# Side-chain swaps in a minibinder against a DUF1795 domain-containing protein

The binder covered a face of β-strands on its target, a DUF1795 domain-containing protein from Morganellaceae, together with an adjoining helix and nearby loops. This surface mixed nonpolar side chains with small polar ones and included a patch of acidic residues.

Target sequence: MNNTHDLAPFHFNQGSVMLPASWQDASILVLNSQDEKNGTSFTVSRDNLPWGLAFSQFAEREMTAISKQLKDYEAITHESGELNNFETETFEFRWRAPSGPVHQLMLLLNVPEQVLIFTGTCQGEMTATQREQMLAMMATFQPRDGQTDNG

Starting sequence of the 76-residue binder: MSERTRRRVEKLLAGLPYEQFGIKSKELREEYIREILEWLETIPEEDVEEGLDENEERRLMRIFLTNLKFWARRNR

Folding the sequences together gives this model.
Amino acid sequence: MNNTHDLAPFHFNQGSVMLPASWQDASILVLNSQDEKNGTSFTVSRDNLPWGLAFSQFAEREMTAISKQLKDYEAITHESGELNNFETETFEFRWRAPSGPVHQLMLLLNVPEQVLIFTGTCQGEMTATQREQMLAMMATFQPRDGQTDNG
Amino acid sequence: MSERTRRRVEKLLAGLPYEQFGIKSKELREEYIREILEWLETIPEEDVEEGLDENEERRLMRIFLTNLKFWARRNR
């Protein structure tokens, strides 16, 4: 009996573990500035592109859902683009969370087998400087070796 | 809003990384969960409908995590 034939390595910064192919990466990275009193954070999260849905249609669907679900939602900007030859959709919006008003810059990135979501968040309103710094951070994204576009 | 959706949401909320944000008491954790559930009741039913598919669960997790960060700073 060779029960290990269904296992593949899952990699993270500190190493790897062997997981069955049926396990799905649902990890979320939350990164905070050491100057957290300035109210910024950066999050990397993931989603799956449903079968038969183009990336831009997925992004539109997600923002439509967000606009209906978030209290006091206010769209600010939307821009389609590319980063490292991957399609992107970048949305800027404000809304009122239970803990207070927030301002978010959300970049959806169409990478192989998933959608990566980079989210910059400020409590209150994001200044032009914070916005520019957040976009610059997102723009440094580099895929690790061996990643390819299956699109 | 539906009982199926509510149970799924409660499961998502239970899985949040409370200790990483300094929320170590069961009472504070339960207070956060109660606040989020009350907040969800303010959203129109048609905007939260149909049970949670995978995309909606991931979206809600992002929302809950965003709010937990700021909530924890206020309640510590």

In the starting design, the binder's third helix made most of the contacts, with charged and polar residues near its beginning and more nonpolar packing further along. All structures, and all effects on binding, were computed rather than measured. Each candidate was made from the running best and compared with it. Residues belong to the binder unless marked as the target's.

## 1. Candidate D47S/R58V

For the D47S/R58V variant, predicted affinity declined sharply. R58, on the third helix, had formed a salt bridge with target D47 and hydrogen bonds to target Q24 and the backbone of target R46. The binder's own D47, in a loop, had only grazed target K68. No reliable pose emerged. Valine cannot replace arginine's polar bonds, which makes R58V the likelier cause, although it was not isolated.

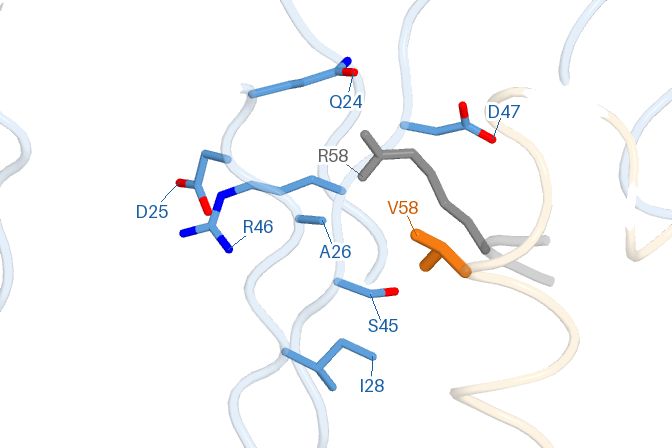
R58V near target Q24, R46 and D47, with the old side chain gray, the new one orange and target residues blue. Here and below, any dashes link polar atoms that lie close in one sampled model; the text goes by what most predictions agree on, which may be fewer bonds.

## 2. Candidate F70H

The swap F70H was made to the starting design, and the predicted outcome for binding was a decline. F70, late in the third helix, had rested against target V102, T121 and Q123. The variant could not be placed with confidence, but histidine's more polar ring may have suited this partly nonpolar site poorly.

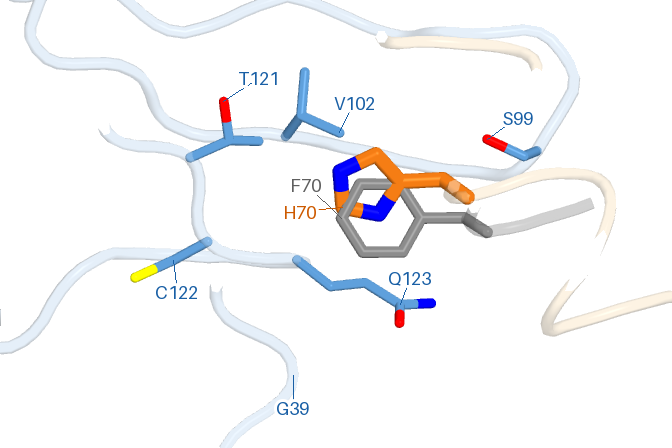
F70H beside target V102, T121 and Q123.

## 3. Candidate D47E/F70R

The D47E/F70R variant was predicted to lose affinity for the target. D47E lengthened a peripheral loop residue while preserving its charge, and F70R put a flexible cation where a ring had met target V102. Charge at position 70 was plausibly unfavorable, but the bound arrangement was uncertain and neither swap was tested alone.

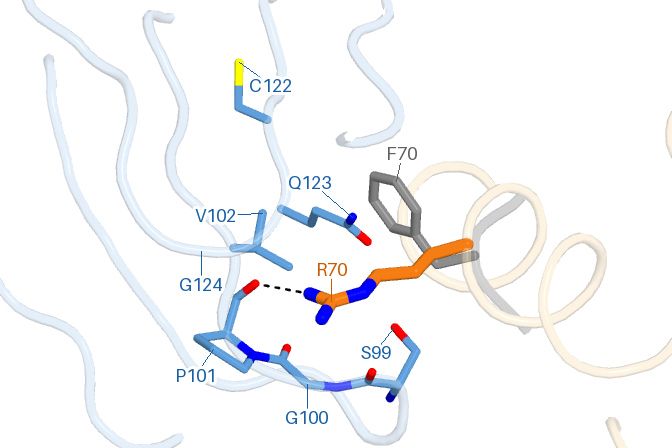
F70R beside target S99, V102 and Q123.

## 4. Candidate R59W/I63M

The R59W/I63M variant was modelled to bind far less tightly than the running best. In the middle of the third helix, R59 had paired with target E62 and lain against target A65 and I66, while I63 had contacted target L70 and W95. Tryptophan removed a charge and added bulk, and methionine replaced a branched side chain with a flexible one. Either could have disturbed the fit, and there was no dependable pose to distinguish them.

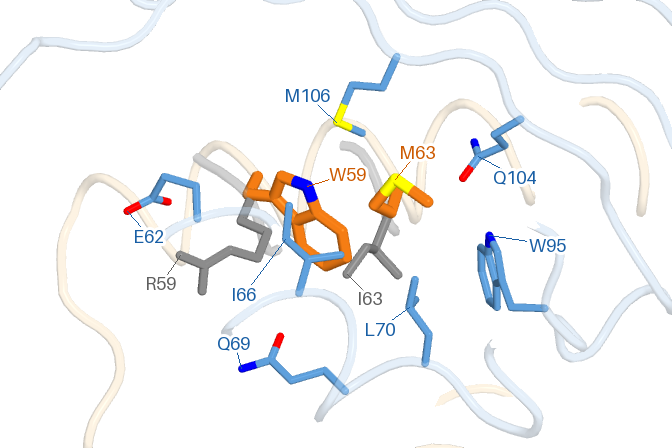
R59W/I63M among target E62, I66, L70 and W95.

## 5. Candidate F70L

When F70L was assessed, the binder far outperformed the running best in predicted binding. Leucine retained phenylalanine's contacts with target V102 and Q123, gave up target T121, and reached the target loop at S99 and G100. Nearby, T66 gained packing against target V102, and R73 against target G39.

Together with the histidine and arginine results, this suggested a site that favored a nonpolar side chain and accommodated leucine more readily than a rigid ring. F70L was carried forward as the running best.

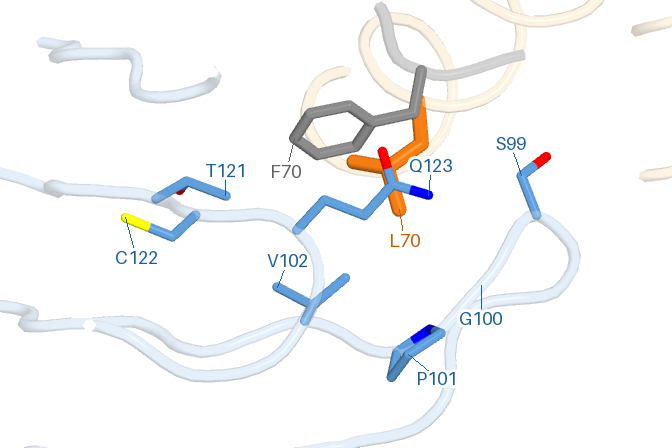
F70L beside target S99, G100, V102 and Q123.

## 6. Candidate R62S

R62S was computed to be strongly affinity-reducing. In the running best, R62 extended from the third helix across target S45 and I117 and formed a salt bridge with target E62. Serine made no persistent contact, presumably because it lacked both reach and charge.

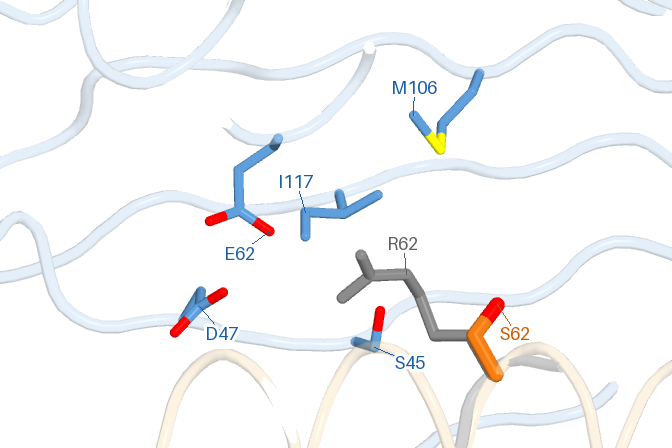
R62S with target S45, E62 and I117.

## 7. Candidate D47N/R62K

For the D47N/R62K variant, modelled affinity declined. The previously unengaged loop position 47 now packed against target K68 and formed hydrogen bonds with target K68 and Q69. K62, however, only brushed target I28, S45 and I117 and lacked the salt bridge to target E62. Hydrogen bonds from E54 to target N48 and from N55 to target D47 also disappeared. These losses apparently outweighed the loop's gains.

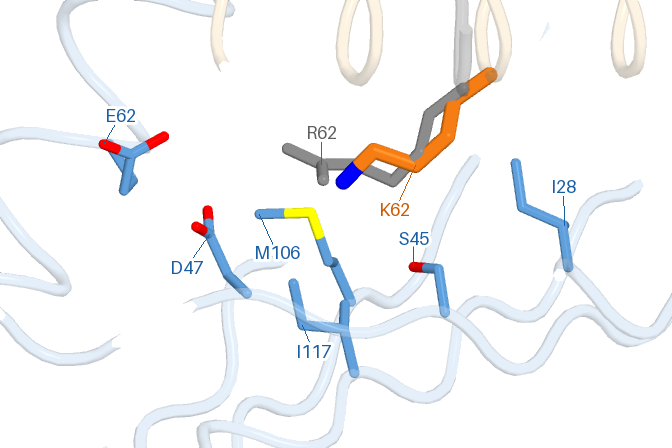
R62K with target I28, S45, E62 and I117.

## 8. Candidate D47N

D47N was introduced alone, and the predicted outcome for binding was essentially no change. Where aspartate had made no lasting contact, asparagine lay against target K68 and hydrogen-bonded to its backbone. Such bonds at an interface's edge may add little because they replace bonds to water. The swap was not retained.

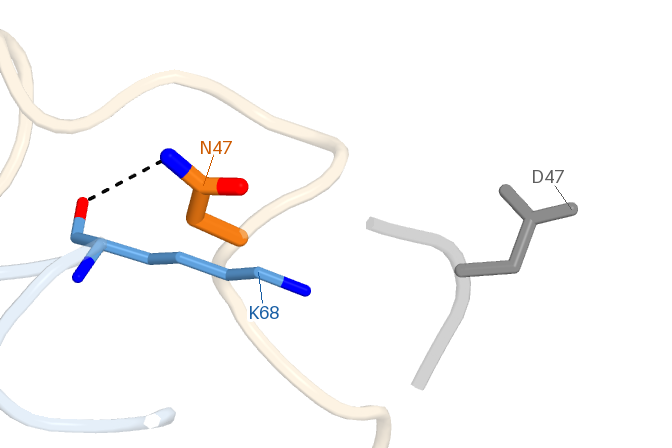
D47N beside target K68, with the old binder superimposed on the new pose.

## 9. Candidate R62K

The R62K variant was expected to lose a great deal of affinity. Lysine preserved the charge but lost the salt bridge to target E62 and scarcely reached target S45 and I117. The bonds from E54 to target N48 and from N55 to target D47 again vanished. Arginine's longer reach and flat guanidinium group therefore seemed important. The loss was larger than with D47N/R62K, so the loop contacts may have partly compensated in that candidate.

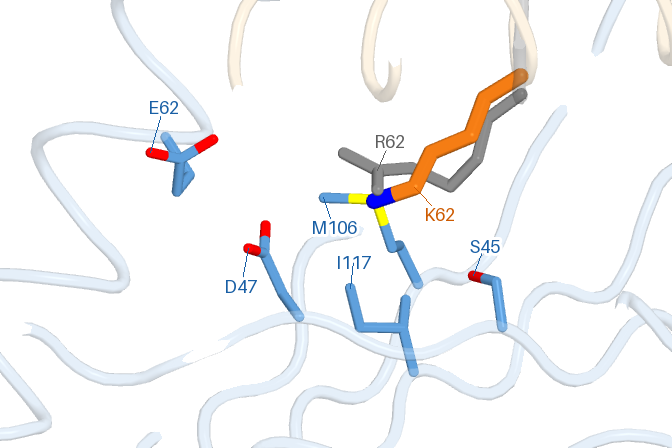
R62K with target S45, D47, E62 and I117.

## 10. Candidate R73N

The R73N variant was predicted to bind about as tightly as the running best. R73, near the end of the third helix, had leaned on target G39, which asparagine only skimmed, and E56 gained a hydrogen bond to target Q69. With no salt bridge to lose, this arginine appeared replaceable, although the swap was not kept.

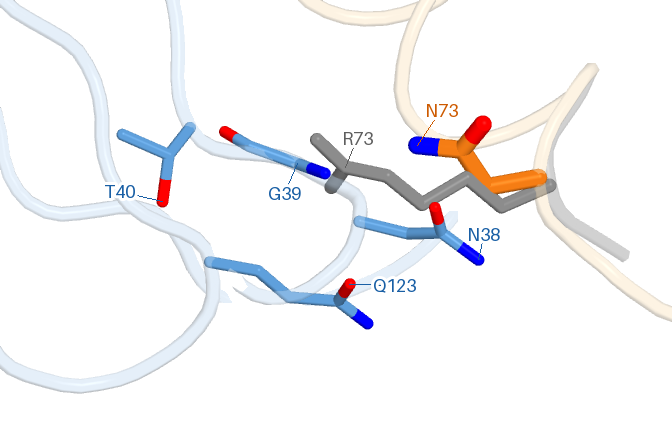
R73N near target N38, G39 and T40.

## 11. Candidate E54D/R59K

On assessment of E54D/R59K, the binder fell far short of the running best in computed affinity. Both third-helix swaps preserved charge but shortened reach. D54 escaped a close approach to the like-charged target D47 but lost the hydrogen bond to target N48. K59 still paired with target E62 and touched target I66, but no longer met target A65.

N55 also lost its bonds to target N48 and R61, and R62 lost its salt bridge. The polar network seemed sensitive to geometry, though neither swap could be blamed individually.

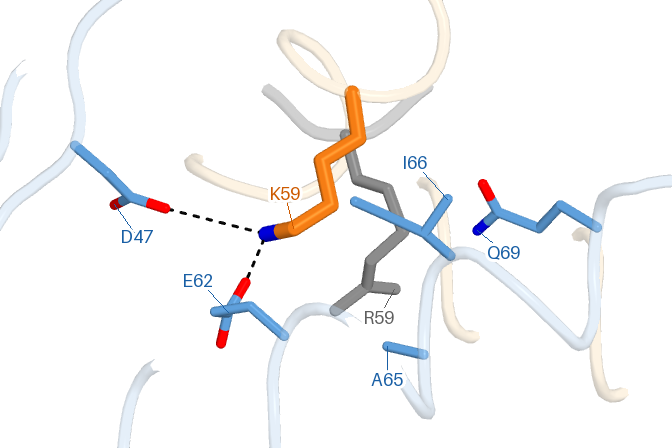
R59K beside target E62, A65 and I66.

## 12. Candidate K69I

K69I was predicted to be affinity-reducing. K69, on the third helix, had packed against target S41. Isoleucine kept that contact and added target V30, which L65 also engaged. However, R58 lost its bond to the backbone of target R46, and binder L70 lost contact with target G100. The extra local packing may have come at the cost of the helix's overall seating.

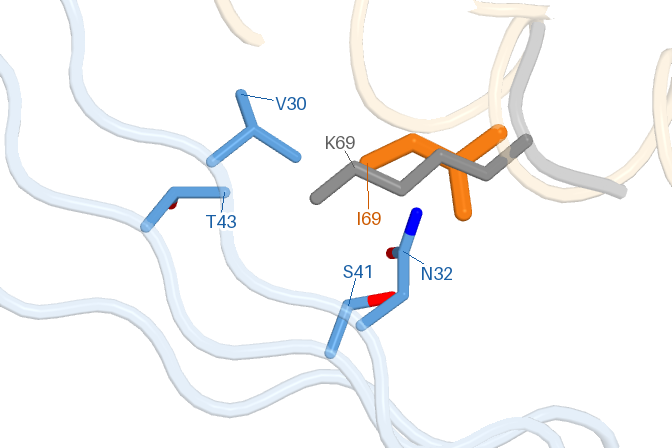
K69I beside target V30, N32 and S41.

## 13. Candidate N55V/R62N

For the N55V/R62N variant, computed affinity declined steeply. N55, early in the third helix, had hydrogen-bonded to target D47, target R61 and the backbone of target N48. Valine, whose side chain cannot form such bonds, barely met target D47, and N62 made only glancing contact with target T43 and S45. Both swaps plausibly weakened the polar network, in unknown shares.

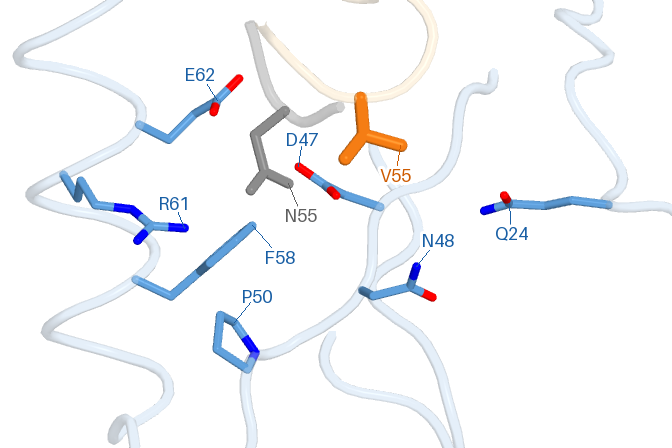
N55V among target D47, N48 and R61.

## 14. Candidate E35D

The swap E35D was made in the second helix, and predicted binding was about unchanged. Neither side chain engaged the target consistently, which probably explained the tolerance. Binder D47 gained a backbone hydrogen bond to target Q69 without evident benefit, and the F70L design remained the running best.

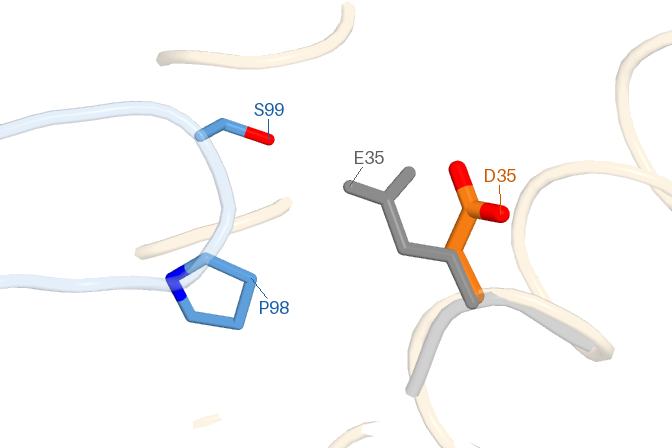
E35D near target P98 and S99.

## 15. Candidate K69A

The K69A variant was predicted to suffer a large loss of affinity. Alanine only grazed target N32 and S41, and the bonds from E54 to target N48 and from N55 to target D47 were lost. New packing by F21 on target N32 and L65 on target V30 evidently did not compensate. Since alanine fared worse than isoleucine, position 69 seemed to need enough bulk to reach the target's strands.

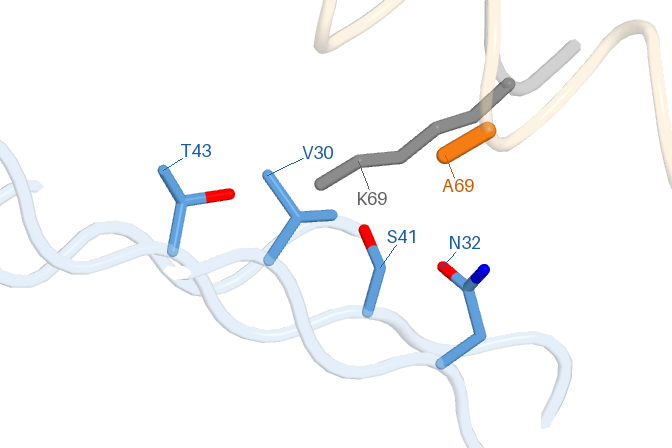
K69A beside target V30, N32 and S41.

## 16. Candidate V48I/K69I

The V48I/K69I variant was modelled to bind more tightly than the running best. In the loop before the third helix, V48 had made no stable contact, whereas I48 lightly touched target Q69. Its neighbor, binder D47, now packed against target K68 and formed a backbone hydrogen bond to target Q69. I69 again added target V30 to its contact with target S41, and L65 moved from target I28 to target V30. R58 lost its bond to target R46, and N67 its contact with target A97.

Because K69I alone had been unfavorable, V48I made the difference in this background, although it was never tested by itself. It may have settled the loop against the target helix, but similar loop contacts had brought no gain with D47N or E35D, so the contacts did not fully explain the result. Both swaps were carried forward.

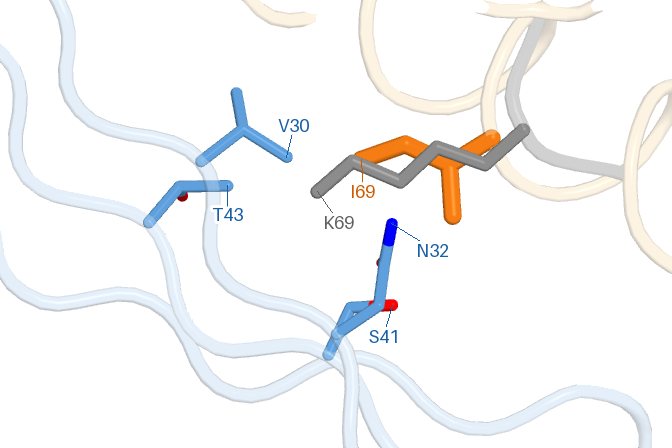
K69I with target V30, S41 and T43.

## 17. Candidate I36N/R62K

When I36N/R62K was assessed, the binder underperformed the running best in predicted binding. I36, on the second helix, had packed against target P98, which the polar asparagine hardly touched. K62 again lacked the salt bridge and firm packing of arginine, and N55 lost its bonds to target D47 and N48. W39 gained contacts with target R96 and A97, and T42 with target K71. The decline agreed with the earlier R62K results, leaving the contribution of I36N unresolved, and neither swap was kept.

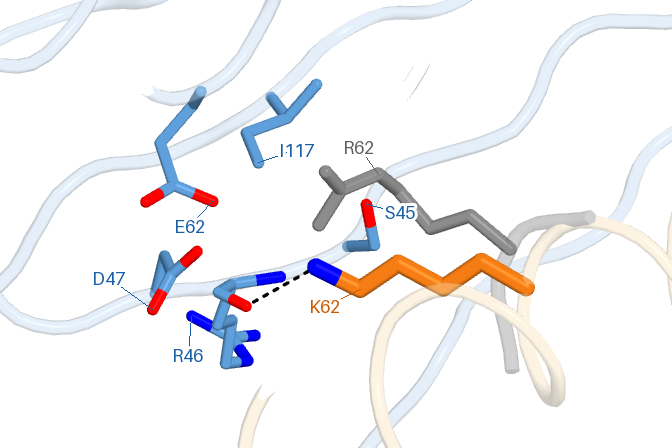
R62K with target S45, R46, D47, E62 and I117.

## Final design and the target's preferences

The best design overall was V48I/K69I/F70L. It had a confidently modelled interface and was predicted to bind far better than the starting design.

Final sequence: MSERTRRRVEKLLAGLPYEQFGIKSKELREEYIREILEWLETIPEEDIEEGLDENEERRLMRIFLTNLILWARRNR

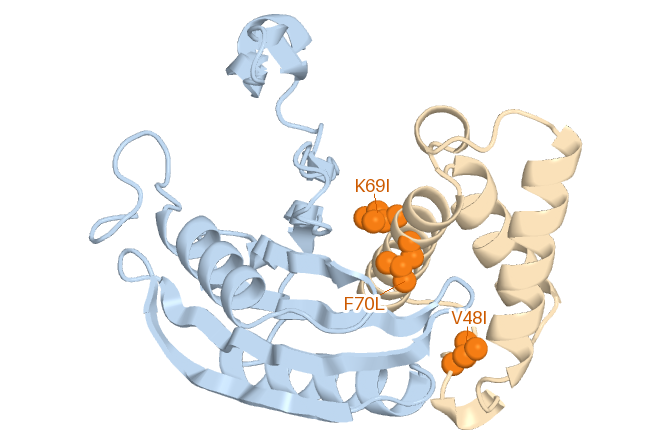
The whole final complex, with the target pale blue, the binder pale orange and the V48I/K69I/F70L side chains as orange spheres.

The predictions favored a helix with two kinds of chemistry. Its polar stretch used R58 to pair with target D47, R59 and R62 to pair with target E62, and E54 and N55 to hydrogen-bond around target N48. The evidence was clearest for arginine at position 62, since the other positions were changed only in combination.

Further along, the predictions favored aliphatic packing: leucine at position 70 against target S99, G100 and V102, and a substantial side chain at position 69 against target S41. Isoleucine surpassed lysine there only when accompanied by I48. I63, L65, T66 and N67 completed this face, and I36 and W39 covered target P98, although their individual contributions were not established.

The predictions disfavored shortening the polar network's side chains even with charge preserved, placing histidine or arginine at position 70, and trimming position 69 to alanine. The peripheral swaps E35D, D47N and R73N were tolerated but offered no predicted gain.